Client: The target is a tetratricopeptide repeat-containing protein from Kordiimonas: MRTTFRYLMATVAALAISGMANAYTYNIVLKASDLLKKGREMIQVGNTEQAREIFTAALDRDLTDWQRARAHNGMCVALIMEEAWTDALDHCNTAIRIVPNNWRFYNNRGNIYLETGEIDMALEEYRRGLAMAPESYVIKRNIELADLRSKDSSAEHPQTMRPT

The starting binder is: MKFEPRELTLEEAKELFKDYKVASKFFDELEELEKSEVKDVDIRPNKLTGKGKVIVRYIDEEGEEQQATLRIREDGEDPYMIA

Predicted complex (target, then binder):
């Protein structure tokens, strides 16, 4: 395992304190910025349970507004991946309330609305994000997906509405 | 669906999503980036949902590191993308 200096120091400190370090002691030693980075790394490898624990620990720290919004967005992403829509929405709402100009937050809230059947609201969110990041491949594809779902599920398909 | 964690080539990821109307276009766009700008493409299981997911890391045209997560759906619907 290749680690940065910060990871190595945190790992060594946890081991030195307890030998078989309890999670509480390990979390106390890490800086807020290291927790945010580690939470993102857990998202990147798909370990959403550990990501949520790490972001929760980060939220107990003195954070800047930007750091707090990042932690809430990280929670939102992990919860989206777990399909926990209501909890995800609470965190995405909070991230946007703190930092209202990050396209990723609107993309992610749009995903929640899309998956809960609120297609018009999803489109509104994606378009807000697109205005901030006009070249985002992610947002452009999500808008196209939302448009397709609106057409495919609409009552405008007579065959889906008629008996034989 | 059973997915073991592994790296994919961009060509393997494109083949995996070729029949999706939206996801196929995303991978077409990644293919037009220079190969050095796609950092990795991984497939991972999602043990909580029983569905797989593909995680793509790349450098966009503005030089910013990006990540897109596409969840493979059992219903065959095109995936949305998590940023």
């Amino acid at each position: 395992m290749r680690t940065t200096f910060r990871y190595l120091m945190a790992t060594v400190a946890a081991l030195a304190i307890s030998g078989m370090a309890n999670a509480y002691t390990y979390n106390i030693v890490l800086k807020a910025s290291d927790l945010l980075k580690k939470g993102r790394e857990m998202i990147q490898v798909g370990n959403t349970e550990q990501a949520r624990e790490i972001f929760t620990a980060a939220l107990d720290r003195d954070l800047t507004d930007w750091q707090r919004a990042r932690a809430h967005n990280g929670m939102c992403v992990a919860l989206i991946m777990e399909e926990a829509w209501t909890d995800a929405l609470d965190h995405c709402n909070t991230a946007i309330r703190i930092v209202p100009n990050n396209w990723r937050f609107y993309n992610n809230r749009g995903n929640i609305y899309l998956e809960t059947g609120e297609i018009d609201m999803a489109l509104e969110e994606y378009r807000r994000g697109l205005a901030m990041a006009p070249e985002s491949y992610v947002i452009k594809r999500n808008i196209e997906l939302a448009d397709l779902r609106s057409k495919d599920s609409s009552a405008e398909h007579p065959q889906t509405m008629r008996p034989t | 669906m059973k997915f073991e964690p592994r790296e994919l080539t961009l060509e393997e990821a494109k083949e995996l999503f070729k029949d999706y109307k939206v996801a196929s276009k995303f991978f077409d766009e990644l293919e037009e980036l220079e190969k050095s700008e796609v950092k990795d493409v991984d497939i991972r299981p999602n043990k909580l949902t029983g569905k797989g997911k593909v995680i793509v890391r790349y450098i966009d045209e503005e030089g910013e590191e990006q990540q897109a997560t596409l969840r493979i759906r059992e219903d065959g619907e095109d995936p949305y993308m998590i940023a």

Consultant: All structures and binding outcomes here are computed predictions, not measurements.

Client: What happens with tryptophan in place of the binder's Val22?

Consultant: It is predicted to be strongly deleterious. Val22, in the second helix, nestles against target Arg141, Glu144 and Leu145, whereas the mutant has no reliable bound structure. The indole is probably too bulky.

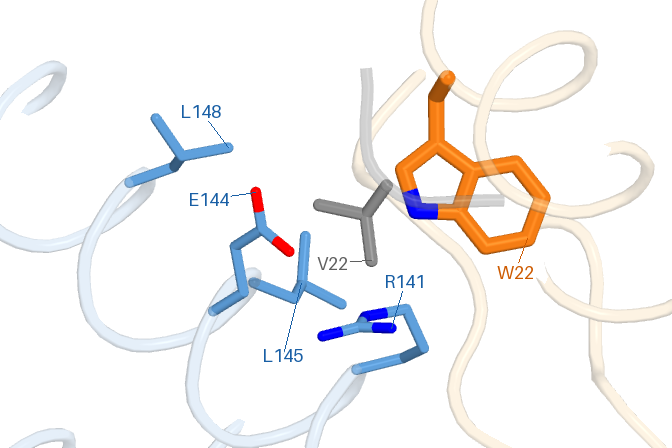
Tryptophan (orange) in place of Val22 (gray), overlaid on the parent's pose, with target Arg141, Glu144 and Leu145 in blue. These views use one predicted model apiece and draw its polar contacts as dashes; the text follows the consensus of the predictions, so the two can differ.

Client: And histidine in place of Ala83?

Consultant: This too is predicted to be strongly deleterious. The binder's terminal alanine touches target Trp103 and Arg104, and its backbone hydrogen-bonds to Asn108. The mutant cannot be placed confidently, suggesting little room for a ring.

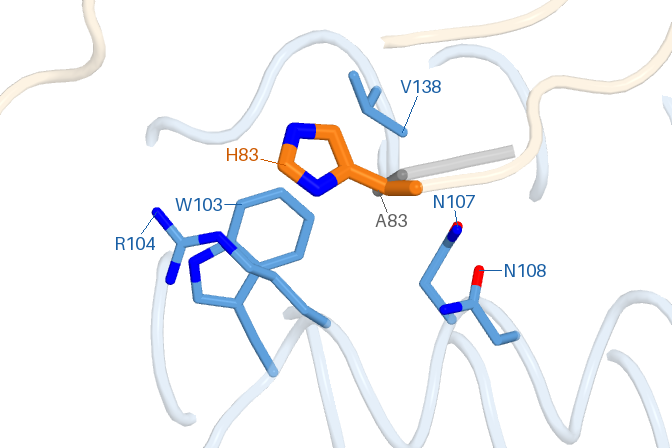
Histidine in place of Ala83, near target Trp103, Arg104 and Asn108.

Client: What about methionine in place of Arg44, glycine in place of Tyr58 and leucine in place of Arg71?

Consultant: Together they are predicted to be strongly deleterious, leaving the binding mode uncertain. All three are strand positions. Arg71 forms a salt bridge with target Glu83, while the others only graze the target. Losing that charge pair may hurt, as may a flexible glycine within a strand.

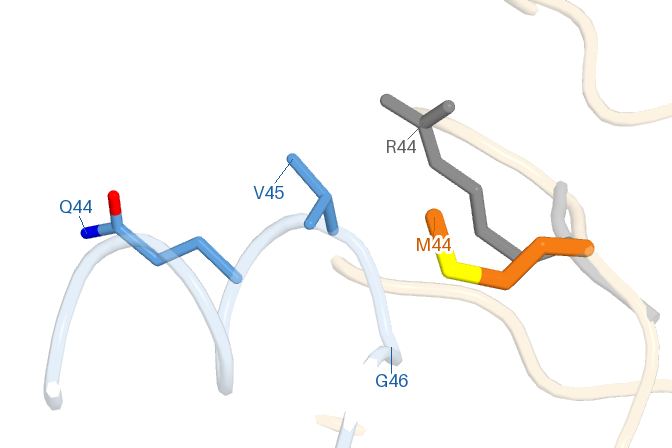
Methionine in place of Arg44, near target Gln44, Val45 and Gly46.

Client: Tyrosine in place of Ile82, with glycine in place of Ala83?

Consultant: The pair is predicted to be deleterious. Binder Ile82 rests on a hydrophobic patch of target Val77, Ile80 and Met81. No dependable complex emerges; tyrosine may fit poorly there, and glycine removes the terminal methyl group.

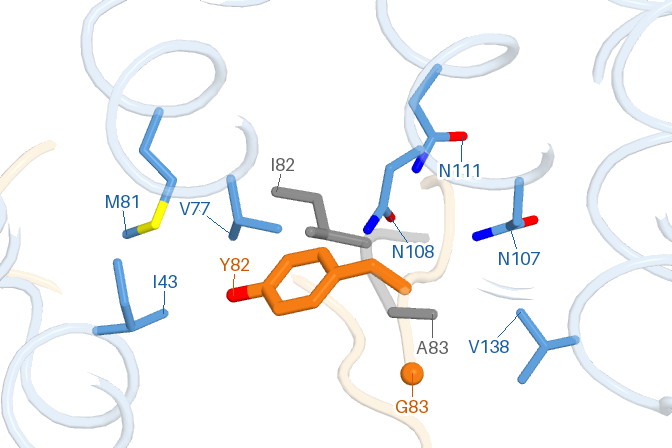
Tyrosine and glycine in place of Ile82 and Ala83, near target Val77, Met81 and Asn108.

Client: Valine in place of Leu33, with phenylalanine in place of Tyr80?

Consultant: This mutant is predicted to be neutral, so the parent stays. The shorter loop valine nearly loses contact with target Tyr137. Phenylalanine keeps tyrosine's contacts with target Ile80, Asn111 and Glu115 and adds Trp85, suggesting the hydroxyl is dispensable.

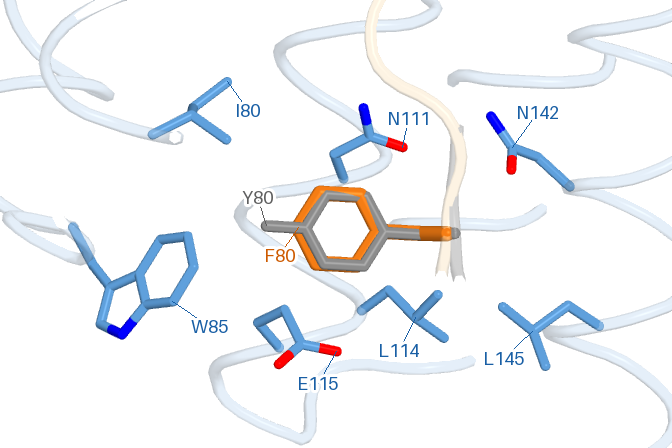
Phenylalanine in place of Tyr80, near target Ile80, Trp85, Asn111 and Glu115.

Client: How does proline in place of Asp78 fare?

Consultant: It is predicted to be strongly deleterious, with no trustworthy pose. This loop aspartate only brushes target Leu145 and Arg149, so contacts explain little. Proline may distort the backbone leading into the binder's tail.

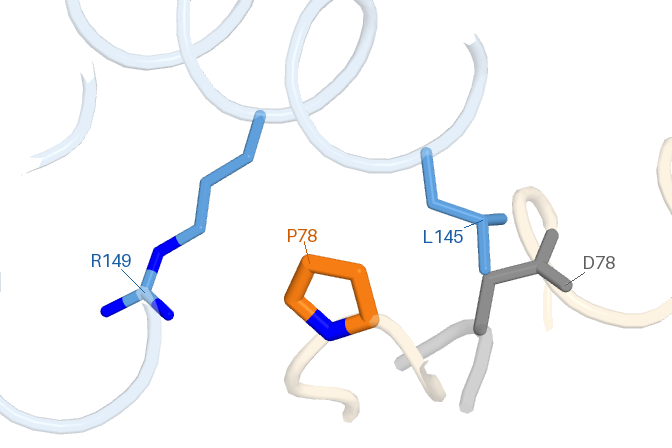
Proline in place of Asp78, near target Leu145 and Arg149.

Client: Glutamine in place of Tyr58, with arginine in place of Glu77?

Consultant: The combination is predicted to be deleterious, and its placement is unclear. Binder Tyr58 skims target Tyr137 and Val138, and the loop's Glu77 just reaches target Arg149. Arginine might repel that positive charge, or the strand may need its aromatic ring.

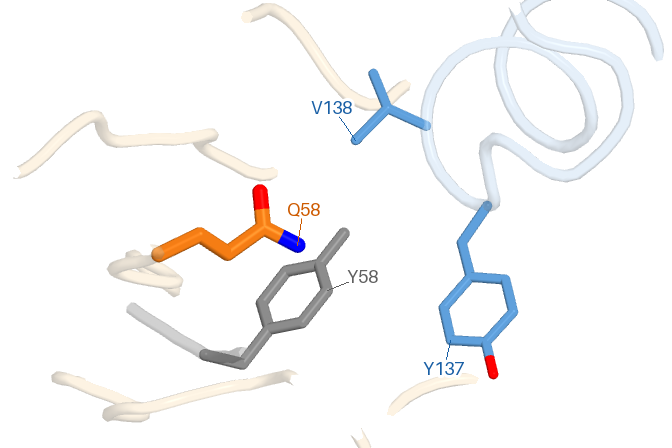
Glutamine in place of Tyr58, overlaid on the parent's pose, near target Tyr137 and Val138.

Client: Leucine in place of Gln67, with threonine in place of the binder's Met81?

Consultant: These are predicted to be strongly deleterious, with no convincing complex. Leucine cannot make the side-chain hydrogen bond that the strand's Gln67 offers target Gln44. Binder Met81 lies against target Val138 and Arg141, which a small polar threonine probably covers poorly.

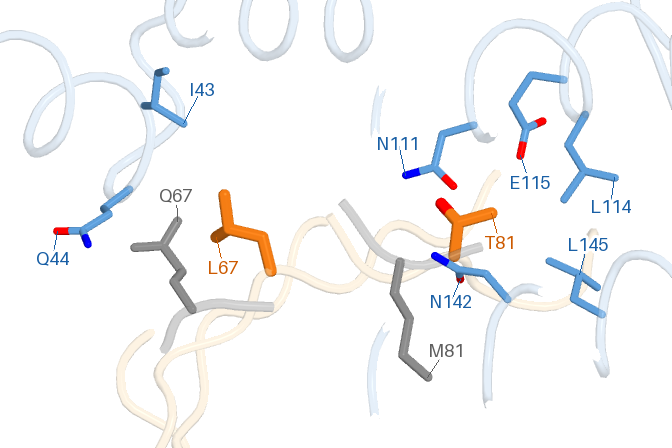
Threonine and leucine in place of Met81 and Gln67, with target Gln44, Asn111 and Asn142.

Client: What about aspartate in place of Val22?

Consultant: That is predicted to be strongly deleterious, again without a reliable pose. It would put a negative charge beside target Glu144 and Leu145. Taken with tryptophan, this suggests the site suits a compact nonpolar residue.

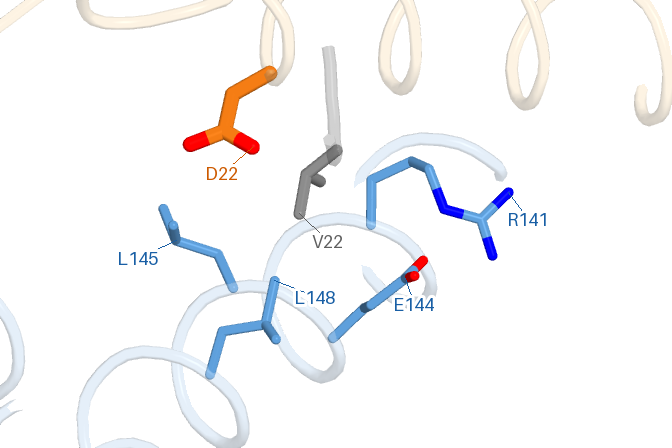
Aspartate in place of Val22, overlaid on the parent's pose, near target Arg141, Glu144 and Leu145.

Client: Alanine in place of Lys25, with phenylalanine in place of Glu65?

Consultant: The effect is predicted to be deleterious, with the new contacts uncertain. Alanine gives up the second helix's salt bridge to target Glu144. Phenylalanine removes a strand's negative charge at the edge of target Arg40 and Arg104. Either loss could matter.

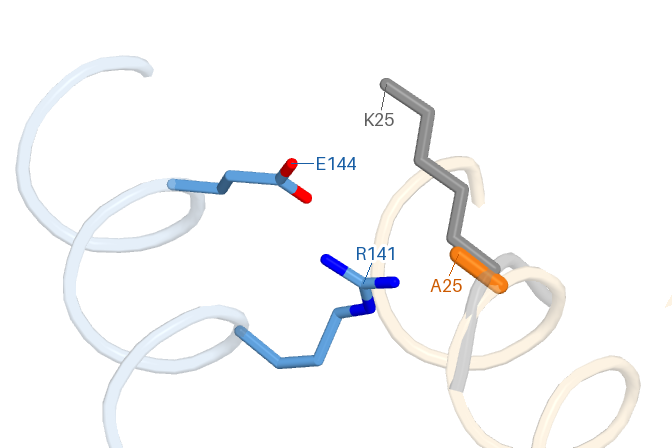
Alanine in place of Lys25, near target Arg141 and Glu144.

Client: Tyrosine in place of Lys25, proline in place of Glu61 and glycine in place of Ala68?

Consultant: This mutant is predicted to be strongly deleterious and cannot be positioned reliably. It removes the lysine paired with target Glu144 and the loop glutamate hydrogen-bonded to target Tyr137. Binder Ala68 hardly meets target Val138, but glycine may loosen its strand.

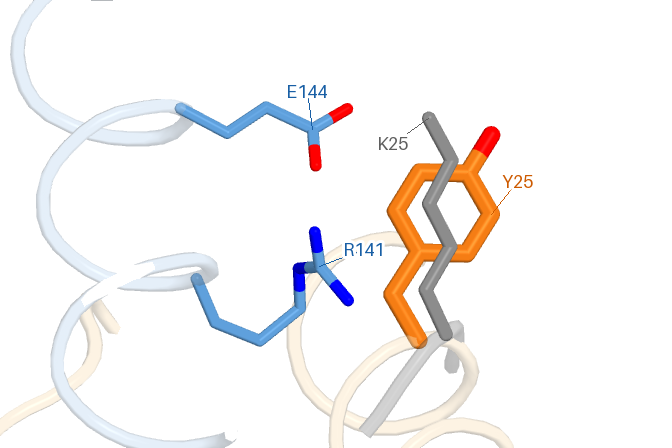
Tyrosine in place of Lys25, overlaid on the parent's pose, near target Arg141 and Glu144.

Client: Aspartate in place of Glu65, with isoleucine in place of both Tyr80 and Met81?

Consultant: The trio is predicted to be strongly beneficial and becomes the parent. Asp65 gains a backbone hydrogen bond to target Arg104. Binder Ile80 trades contact with target Ile80 for Leu114, keeping Asn111 and Glu115. Binder Ile81 still meets target Val138 and Arg141, with backbone bonds to Asn111 and Asn142. Branched hydrophobic residues may seat the tail better, though no single mutation can be credited.

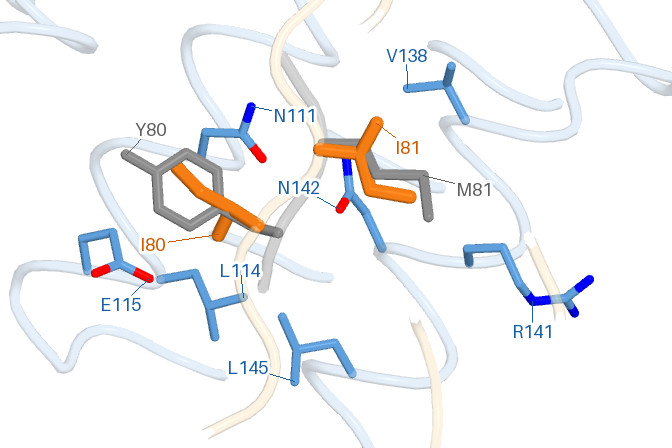
Isoleucines in place of Tyr80 and Met81, near target Asn111, Leu114, Val138 and Arg141.

Client: Methionine in place of Phe26, with glutamate in place of Ile81?

Consultant: Against the new parent, this is predicted to be strongly deleterious, with no clear binding mode. The helix's Phe26 and the tail's Ile81 both cover target Val138 and Arg141, and Phe26 also meets Tyr137. Losing the ring or burying a charge could disrupt this cluster.

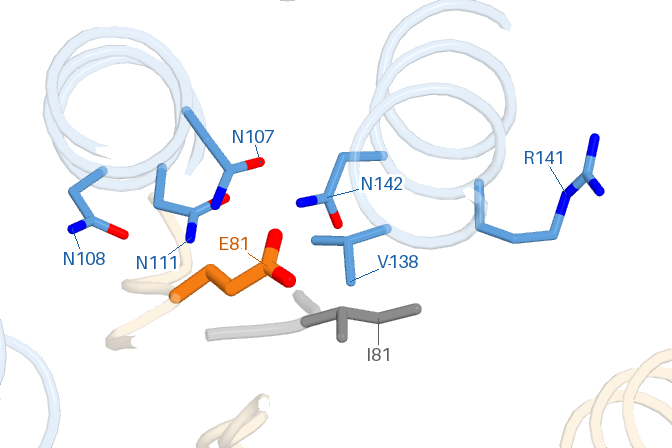
Glutamate in place of Ile81, overlaid on the parent's pose, near target Val138, Arg141 and Asn142.

Client: Isoleucine in place of Val41, with valine in place of Gln66?

Consultant: These strand mutations are predicted to be beneficial together, and both carry forward. Position 66 exchanges a hydrogen bond to target Arg104 for nonpolar contact with Trp103. That plausibly helps, but position 41, with no steady target contact, could contribute through the fold.

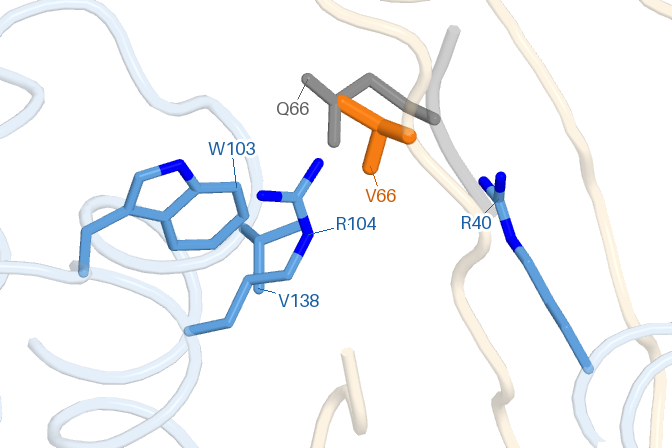
Valine in place of Gln66, near target Trp103 and Arg104.

Client: Glutamate in place of Lys25, with phenylalanine in place of Ile82?

Consultant: The result is predicted to be strongly deleterious. Glu25 pairs with target Arg141 but faces the like charge of Glu144, which now pairs with binder Lys21. Phe82 keeps target Ile80 but leaves Val77 and Met81 for Asn111. Both repulsion and poorer packing may contribute.

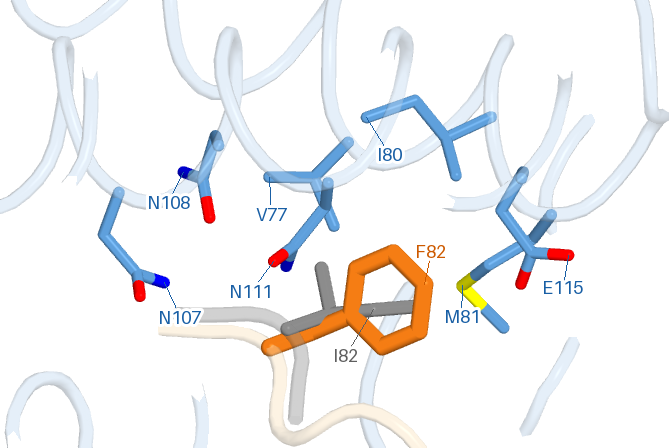
Phenylalanine in place of Ile82, near target Val77, Ile80, Met81 and Asn111.

Client: And phenylalanine in place of Ile82, with valine in place of Ile55?

Consultant: This is also predicted to be strongly deleterious. The strand's Val55 retains contact with target Gln44, while Phe82 shifts as before. The shared phenylalanine is the likely cause, although it never appears alone.

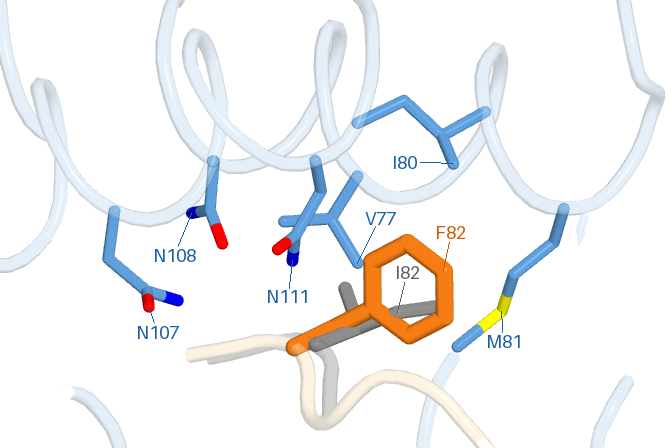
Phenylalanine in place of Ile82, beside target Val77, Ile80 and Met81.

Client: What does phenylalanine in place of Lys53 do?

Consultant: It is predicted to be beneficial and is kept. Both side chains reach from the second strand to target Met81, but an aromatic ring probably suits methionine's nonpolar surface better. Nearby, binder Arg44 gains contact with target Val45, and binder Asn46 gains hydrogen bonds to target Thr48 and the Gly46 backbone.

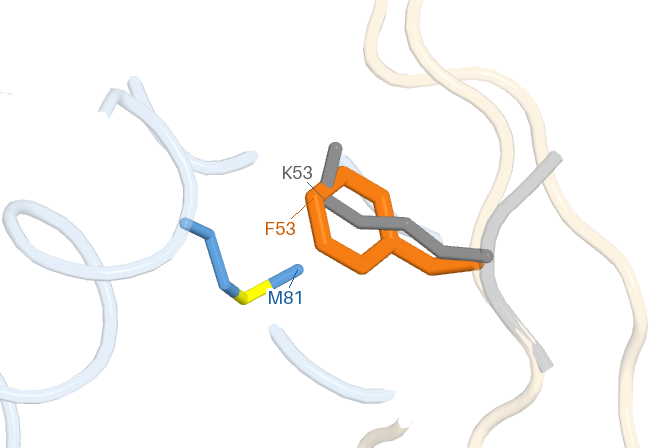
Phenylalanine in place of Lys53, beside target Met81.

Client: Which design is best overall?

Consultant: That last mutant, predicted to bind far better than the start. It carries Ile41, Phe53, Asp65, Val66, Ile80 and Ile81: MKFEPRELTLEEAKELFKDYKVASKFFDELEELEKSEVKDIDIRPNKLTGKGFVIVRYIDEEGEDVQATLRIREDGEDPIIIA

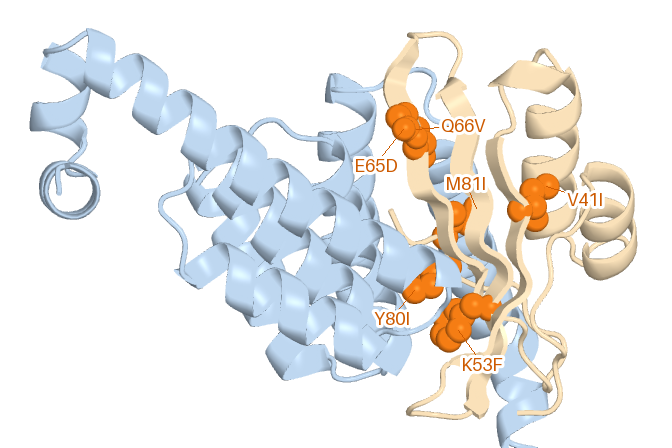
The final complex, with the target pale blue, the binder pale orange and side chains differing from the start as orange spheres.

Client: So what does this target want from a binder?

Consultant: The predictions favor a tail with isoleucines at 80 to 82 and a small alanine at 83, its backbone hydrogen-bonded to the target's asparagines. On the binder's helix, they favor compact nonpolar Val22, aromatic Phe26, and Lys25 and Glu29 opposite target Glu144 and Arg141. On the strands, they favor hydrophobic Phe53 and Val66 against target Met81 and Trp103, with Arg71 opposite target Glu83.

They disfavor bulk or negative charge at binder position 22, proline at 78 and histidine at 83. Less certainly, since the evidence comes from combined mutations, they disfavor polar residues at 81, aromatic rings at 82, glycine in the strands and broken salt bridges.